# A minibinder for a Fis family transcriptional regulator from Kocuria

Target sequence: MRWDELFEDMEAQLDHARVRMVETEAVETARAEFARLSLLERLAAHRGMPVRLRPSRGDTLEGVLADVGSGWAVVRERHLQHLVPLVGVVWWEGLPRRFELLPESSTIRRLGMGHVLRALSTARVHVRVVLRDGAAHEELEGTVDAVGQDFFDVAVHPQDEFRRRRAVTAVRTVPFASVAVVSSLDAG

Starting binder sequence: GSVEKRLPRGFVFRMRVSDEDPEEVIEELSEGGRAAERITFVLPSGRTLTAVLVYQAPDFDEEAEREFRVLDNAALAIASRVARRLAAQ

Here is the predicted structure of the unmutated complex.
């Protein structure tokens, strides 16, 4: 595509939008273009940058956006790493209008929350799982055992005491949809 | 690759595709005013398309605000369309 032609077309469209200040097509066109932009594309452009967000339960999180994927984000806050399902975020604060256009084949679009949970399971990291509203404001502590398509098992045990074989008191099966935040200690 | 279009009530639309840091580009494109709106698209090539709607008058009154609402939507639509065309090539 020639740059000159693209820019000339753009100038014509901008002039056209002004002439149509009676407005209906310009507004509908803008709505259609904005409607093609996803939160994932916006967050992908902010990887490595400070972000601030409010989960559906708990305090506002502020930290560095470490990674994102289909339906999830990972935020690093001091010594903690937080896995946050995107549907469980009430709001993101102060995000610039910066977007990364992701092809359909993008790895970011293909990796679901299970990807992160499997990494936590493999590393045998102790996690704290904060559960969403609609039920009691329940937290689980333990280790991620199995990760399915849309659920995971947590072997419930107290931190530091659970290197003993009989320390596991229960196994809880948690749907991804029930999660507000999964937190773990960041070695970084 | 920069484009500039002067608009009513002290607005200017500027857009550039480059390898430069988007924050530096925004600062350059905002020359003579302040960024009333700033839009950045990161393309699959790694380059960025940066668009700024610059306001160059001293007061942001009600008439400027009404004009801004129209121009902001148009600027976003144009920048998004340009970015998608570039990404598809």
């Amino acid at each position: 595509m020639r740059w000159d032609e693209l820019f000339e077309d753009m100038e014509a469209q901008l002039d056209h939008a002004r002439v149509r200040m009676v407005e209906t097509e310009a507004v509908e066109t803008a709505r259609a273009e904005f409607a093609r932009l996803s939160l994932l594309e916006r967050l992908a452009a902010h990887r490595g940058m400070p972000v601030r967000l409010r989960p559906s339960r708990g305090d506002t999180l502020e930290g560095v956006l470490a990674d994102v994927g289909s339906g999830w984000a990972v935020v690093r806050e001091r010594h903690l790493q937080h896995l946050v399902p995107l549907v469980g975020v009430v709001w993101w604060e102060g995000l610039p209008r910066r977007f990364e256009l992701l092809p359909e084949s993008s790895t970011i679009r293909r990796l679901g929350m299970g990807h992160v949970l499997r990494a936590l399971s493999t590393a045998r990291v102790h996690v704290r799982v904060v559960l969403r509203d609609g039920a009691a404001h329940e937290e689980l502590e333990g280790t991620v055992d199995a990760v399915g398509q849309d659920f995971f098992d947590v072997a419930v045990h107290p931190q530091d005491e659970f290197r003993r074989r009989r320390a596991v008191t229960a196994v809880r099966t948690v749907p991804f949809a029930s999660v507000a935040v999964v937190s773990s200690l960041d070695a970084g | 690759g920069s484009v500039e279009k002067r608009l009513p009530r002290g607005f200017v639309f500027r857009m550039r595709v480059s390898d430069e840091d988007p924050e530096e580009v925004i600062e350059e494109l905002s020359e003579g005013g302040r960024a009333a709106e700033r839009i950045t698209f990161v393309l699959p090539s790694g380059r960025t398309l940066t668009a700024v709607l610059v306001y160059q008058a001293p007061d942001f009154d009600e008439e400027a605000e009404r004009e801004f609402r129209v121009l902001d939507n148009a600027a976003l639509a144009i920048a998004s369309r340009v970015a998608r065309r570039l990404a598809a090539q």

All structures and binding effects described here are computed rather than measured, and may be mistaken.

## The binder's third strand and second helix

The first trial makes the change V42N, and its predicted effect on binding is negative. In the starting design, which serves as the parent, V42 lies in the third strand, forms backbone hydrogen bonds with target F99 and L101, and rests against target E100. With asparagine, the binder cannot be placed reliably on the target. Valine suits an extended backbone much better than asparagine does, so the change may loosen this strand pairing.

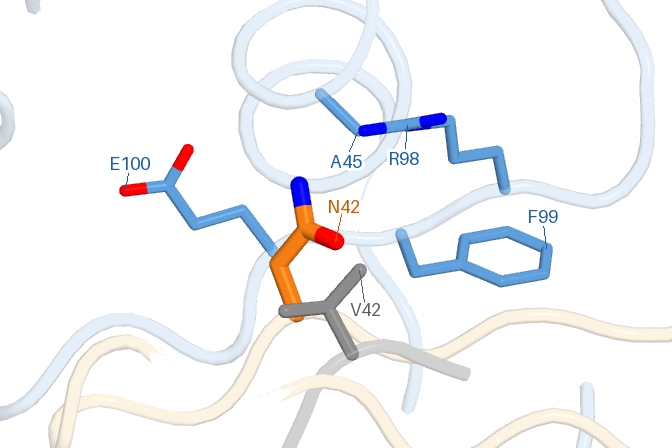
V42N with target A45, R98, F99 and E100, showing the old side chain in gray, the new one in orange and target residues in blue. The close-ups each come from a single predicted structure, whose polar contacts are dashed; the text goes by what most predictions agree on, which may be fewer bonds.

With A83S, predicted binding comes out about equal to the parent's. Alanine at this position in the second helix only grazes target L101, and serine does the same. The added hydroxyl seems small enough to fit but brings no new contact, and alanine stays.

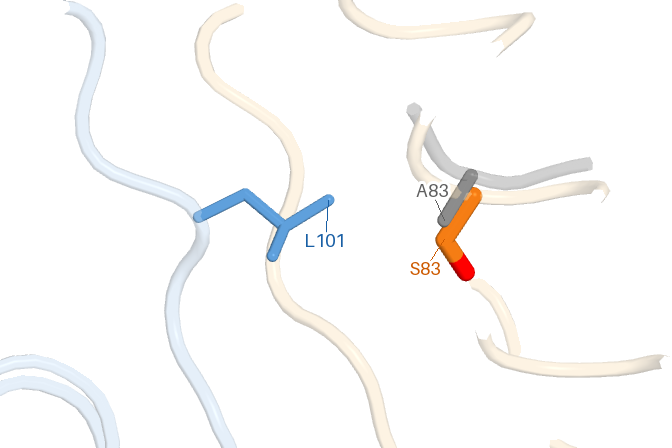
A83S beside target L101.

V82L is expected to leave affinity as it is. Valine, also in the second helix, lies against target M10, whereas leucine finds no lasting contact. The M10 contact from this position appears dispensable, and the parent is kept.

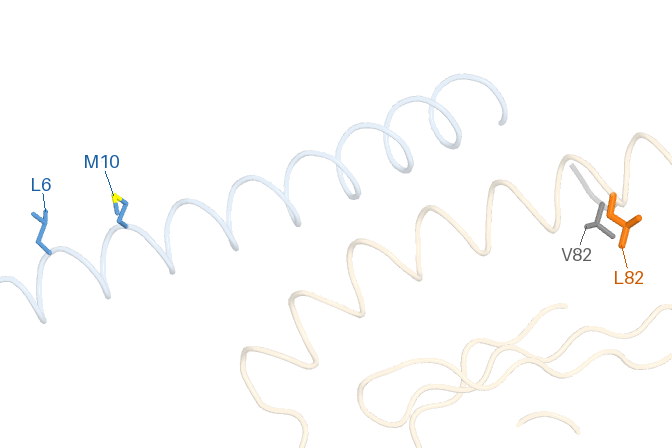
V82L with target L6 and M10.

The calculations indicate that F41V strongly disfavors complex formation. From the third strand, phenylalanine reaches a hydrophobic patch made of target L37, F99 and L101. The valine variant has no dependable bound structure. Although valine is nonpolar and suits a strand, it is probably too short to fill the space occupied by the ring.

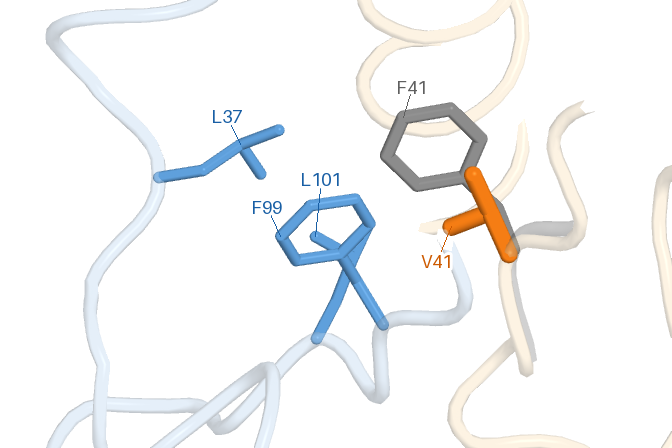
F41V with target L37, F99 and L101.

## Side chains of the first and third strands

The predicted effect of V3F on binding is neutral. Valine in the first strand touches target F7 and E11, and phenylalanine extends that footprint to M10 and L14. Elsewhere, binder R81 gains a hydrogen bond to target Q13, while binder R84 loses contact with target L101. The wider footprint brings no net advantage, so valine remains.

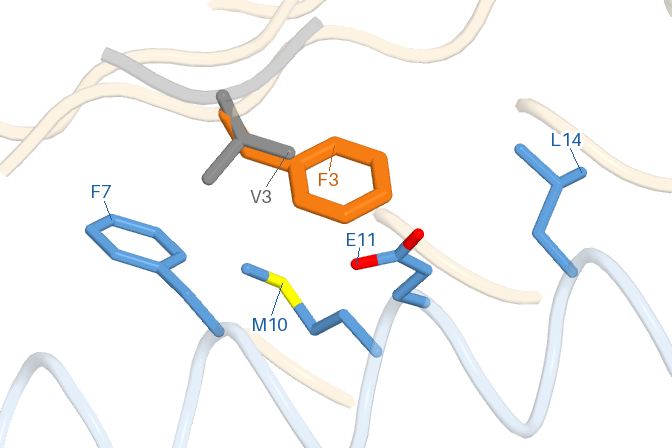
V3F with target F7, M10, E11 and L14.

With V42E, modelled binding is weaker than for the parent. Where valine supports backbone pairing with target F99 and L101, glutamate yields no trustworthy arrangement of the complex. Repulsion from target E100 may contribute, but uncharged asparagine also does poorly. The likelier common cause is the loss of a nonpolar, β-branched side chain.

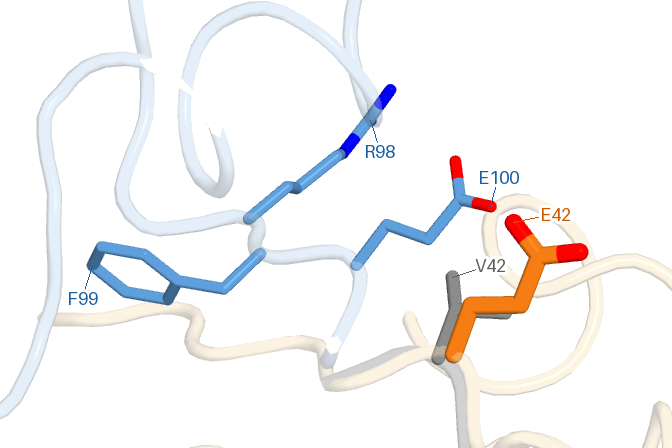
V42E with target R98, F99 and E100.

K5F is predicted to weaken affinity for the target. This first-strand lysine lays its hydrocarbon stem against target L14 and forms a salt bridge with target D15. No convincing complex emerges with phenylalanine. A ring could supply nonpolar surface but cannot pair with the aspartate, which suggests that the charge matters.

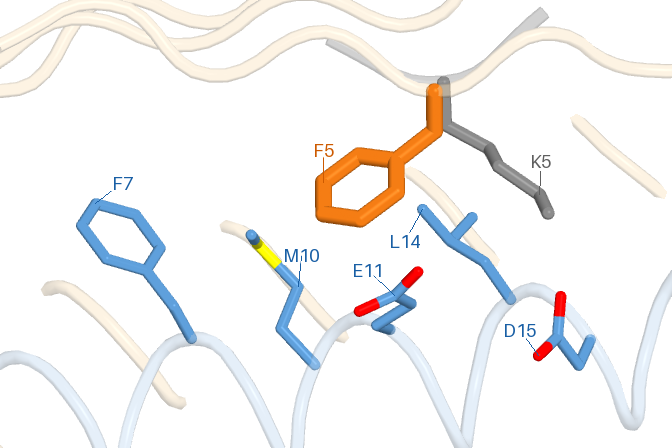
K5F with target E11, L14, D15 and their neighbors.

According to the calculations, T40V favors complex formation. Both threonine and valine make backbone hydrogen bonds from the third strand to target R97 and F99, and both lean on target R98, so the contacts do not explain the gain. Replacing a hydroxyl with a methyl preserves the branched shape and may make the side chain easier to bury against the arginine's stem. The T40V variant becomes the parent.

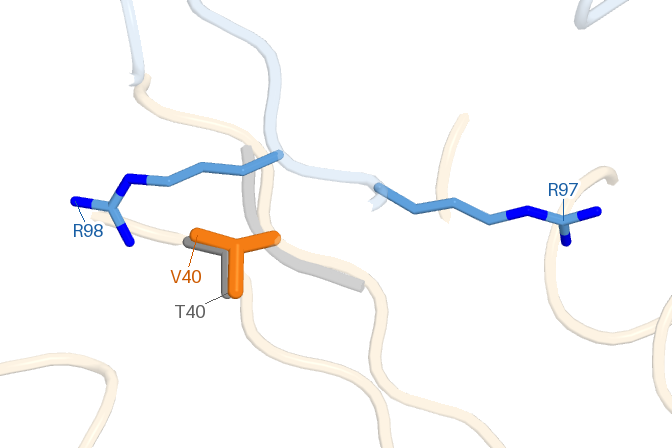
T40V with target R97 and R98.

## Flanking contacts and the second strand

The effect of E67Q on binding is computed to be neutral. Glutamate in the second helix has no persistent target partner, and glutamine merely brushes target M21. Binder K5 gains contact with target E11 as binder P22 loses contact with target R98. The charge at this peripheral site seems unimportant, and the change is not kept.

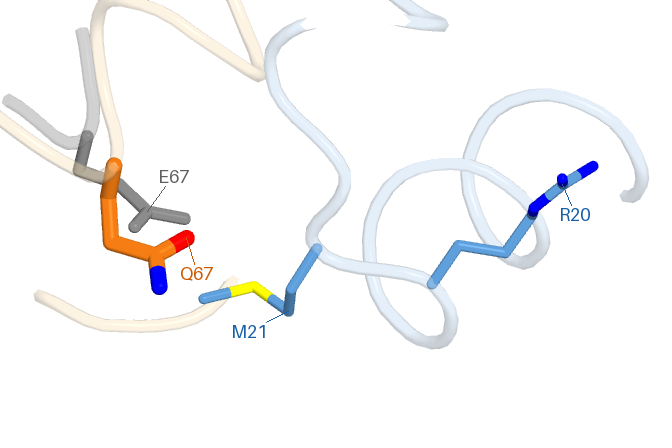
E67Q with target R20 and M21.

With P44I, predicted binding falls below the parent's. Either residue, in the loop after the third strand, sits against target P103. The losses occur elsewhere: binder V3, P22 and I78 part from target M10, R98 and Q13, respectively. Proline restricts its own backbone, and that stiffness may help to seat the binder as a whole.

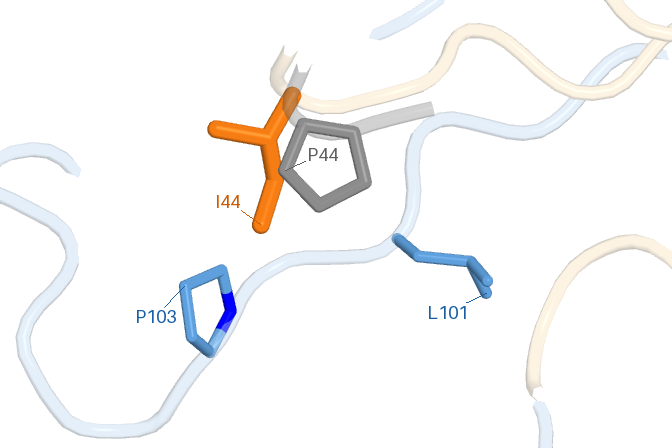
P44I with target L101 and P103.

R85E leaves the expected affinity about where it is. Arginine in the second helix forms a salt bridge with target D9, while glutamate forms one with target R2. Both touch target L6, although binder R84 loses contact with target L101 in the variant. Having a partner of either sign within reach probably makes the charge reversal tolerable. The parent retains arginine.

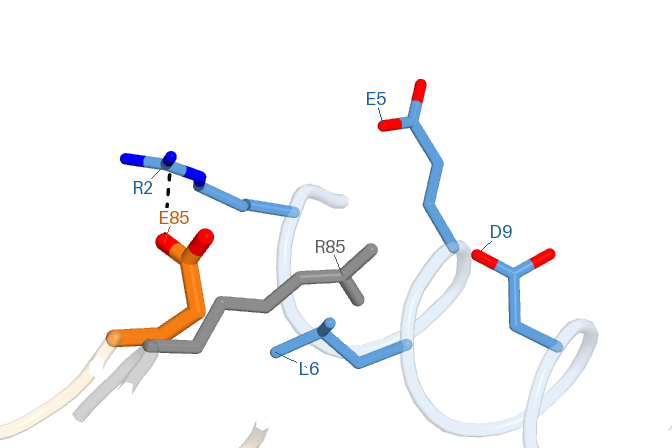
R85E with target R2, E5, L6 and D9.

The calculations indicate that L43K heavily disfavors complex formation. Leucine in the third strand makes only glancing contact with target L101, yet the lysine variant cannot be positioned with confidence. So light a contact hardly accounts for the loss. Leucine may support the binder's own fold, or lysine may bring a charge into nonpolar surroundings.

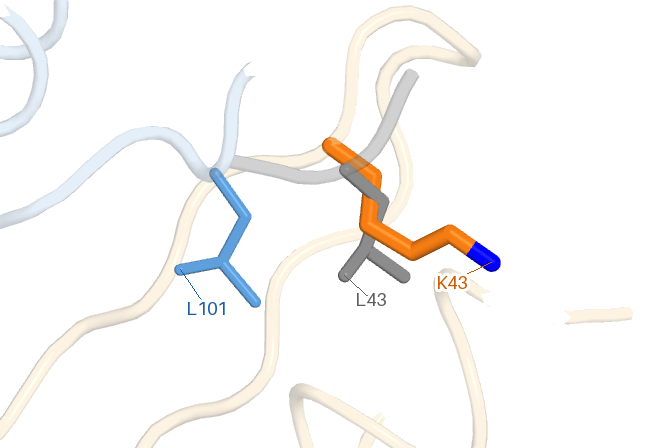
L43K beside target L101.

M15L has a neutral effect on predicted binding. Methionine and leucine both meet target M10 from the second strand, although binder A77 loses contact with target A30. The site seems to accept either of these similarly sized hydrophobic residues, and methionine stays.

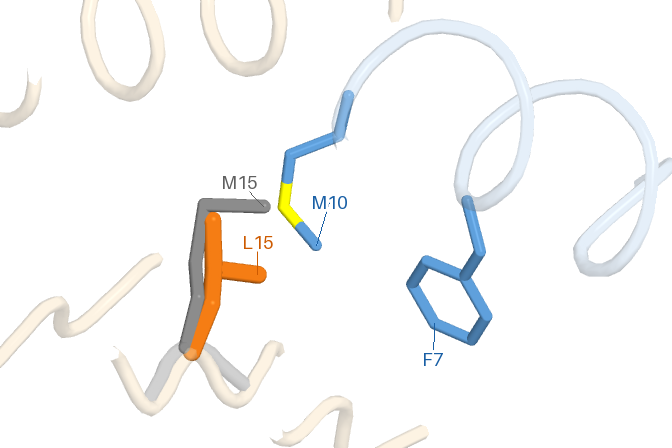
M15L with target F7 and M10.

## Around the target's E33 helix and F99 strand

With L76F, modelled binding comes out stronger than for the parent. Leucine in the binder's second helix touches target F34, while phenylalanine also reaches A30, E33, R97 and F99. Nearby, binder N73 gains contact with target A26, and binder A77 loses target A30. The ring appears to fill a space between the target's helix and strand, with aromatic neighbors on both. L76F is carried forward with T40V.

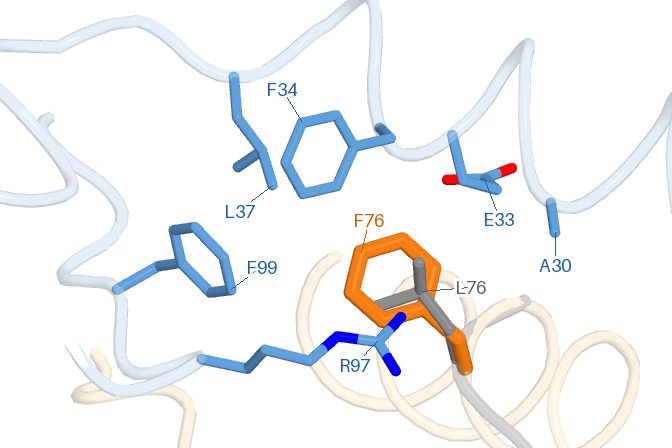
L76F with target A30, E33, F34, L37, R97 and F99.

A83V is predicted to weaken affinity greatly. Valine presses on target L101, which alanine only skims, and binder A77 regains target A30. However, binder S80 loses its hydrogen bond to target E33, and binder N73 and R84 lose contact with target A26 and L101, respectively. Since serine is tolerated, the likely problem is branched bulk that wedges the helix out of position.

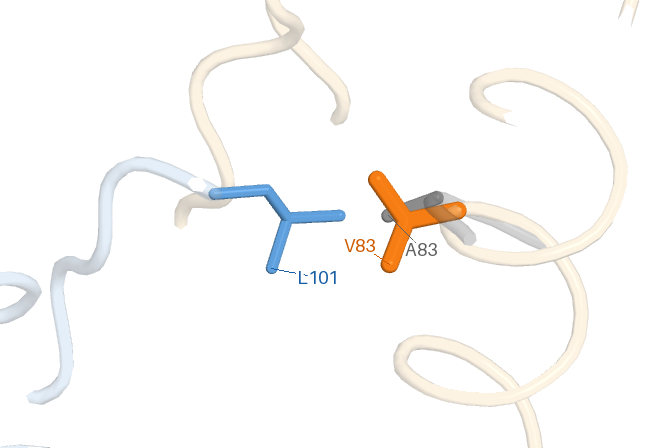
A83V beside target L101.

In the calculations, R38P favors complex formation. Neither residue, in the loop before the third strand, does more than graze target R97. With proline, however, binder E37 gains a backbone hydrogen bond to R97, binder E23 forms a salt bridge with target R98, and binder M15 meets target M10. A salt bridge between binder R84 and target E33 is lost. Proline may hold the loop in a shape suited to strand pairing, and it also removes a positive charge near target arginines. R38P joins the parent.

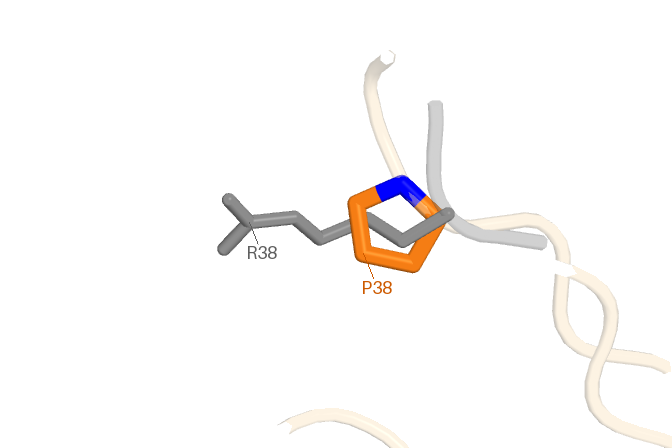
R38P, with no target residue near enough to be drawn.

The predicted effect of F41R on binding is strongly negative. Arginine keeps phenylalanine's contact with target F99 but gives up L37 and L101. Binder K5, M15 and I39 also lose their packing against target L14, F7 and R97, respectively. New salt bridges from binder K5 and R84 to target E11 and E33 do not compensate, nor does a contact between binder V70 and target A17. Together with F41V, this suggests that the site needs both bulk and hydrophobicity.

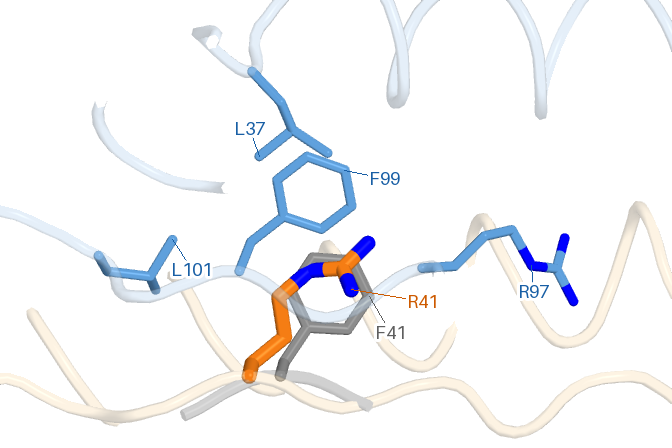
F41R with target L37, R97, F99 and L101.

With A77Q, computed binding is weaker than for the parent. Alanine in the second helix rests on target T29. Glutamine keeps that contact and adds target E33, which also regains its salt bridge with binder R84. Farther along the helix, though, binder V82 and L86 both lose target L6. The longer side chain may tilt the helix's end away from the target, and alanine is retained.

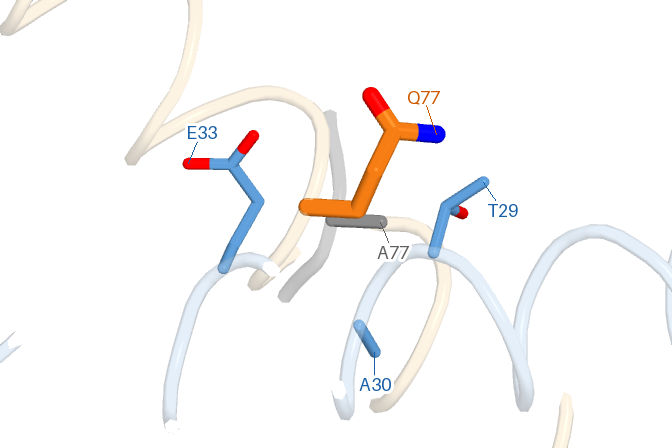
A77Q with target T29, A30 and E33.

## The interface as a whole

The best design of the series combines R38P, T40V and L76F. Its predicted binding is far better than that of the starting design, and its interface is modelled with confidence.

Final binder sequence: GSVEKRLPRGFVFRMRVSDEDPEEVIEELSEGGRAAEPIVFVLPSGRTLTAVLVYQAPDFDEEAEREFRVLDNAAFAIASRVARRLAAQ

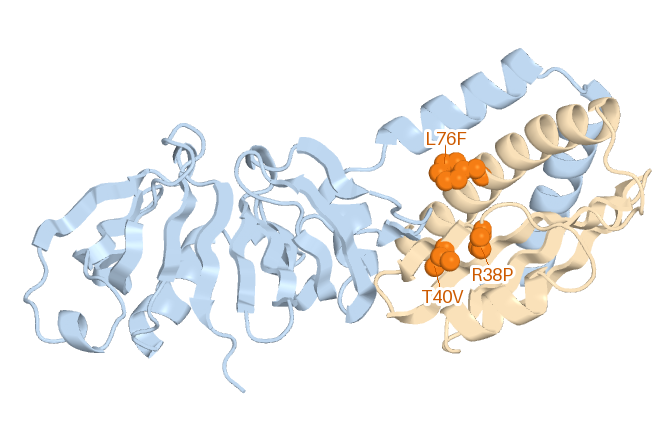
The final complex, with the target in pale blue, the binder in pale orange and the side chains changed by R38P, T40V and L76F as orange spheres.

The predictions favor a binder that pairs its third strand with the target backbone from R97 to L101. They prefer valine at binder positions 40 and 42, a large hydrophobic ring at 41 for target L37, F99 and L101, and leucine at 43. Prolines at 38 and 44 are favored in the flanking loops.

On the binder's second helix, they favor phenylalanine at 76 to span target F34 and F99, with small residues at 77 and 83. On the first strand, lysine at 5 suits target L14 and D15. Binder positions 3, 15, 67, 82 and 85 each tolerate the alternative tried, without benefit.

The predictions argue against polar or charged replacements at binder positions 41 to 43, a short side chain at 41, and the loss of K5 or P44. They also disfavor added bulk at 77 or 83, where a new local contact comes with losses elsewhere along the helix.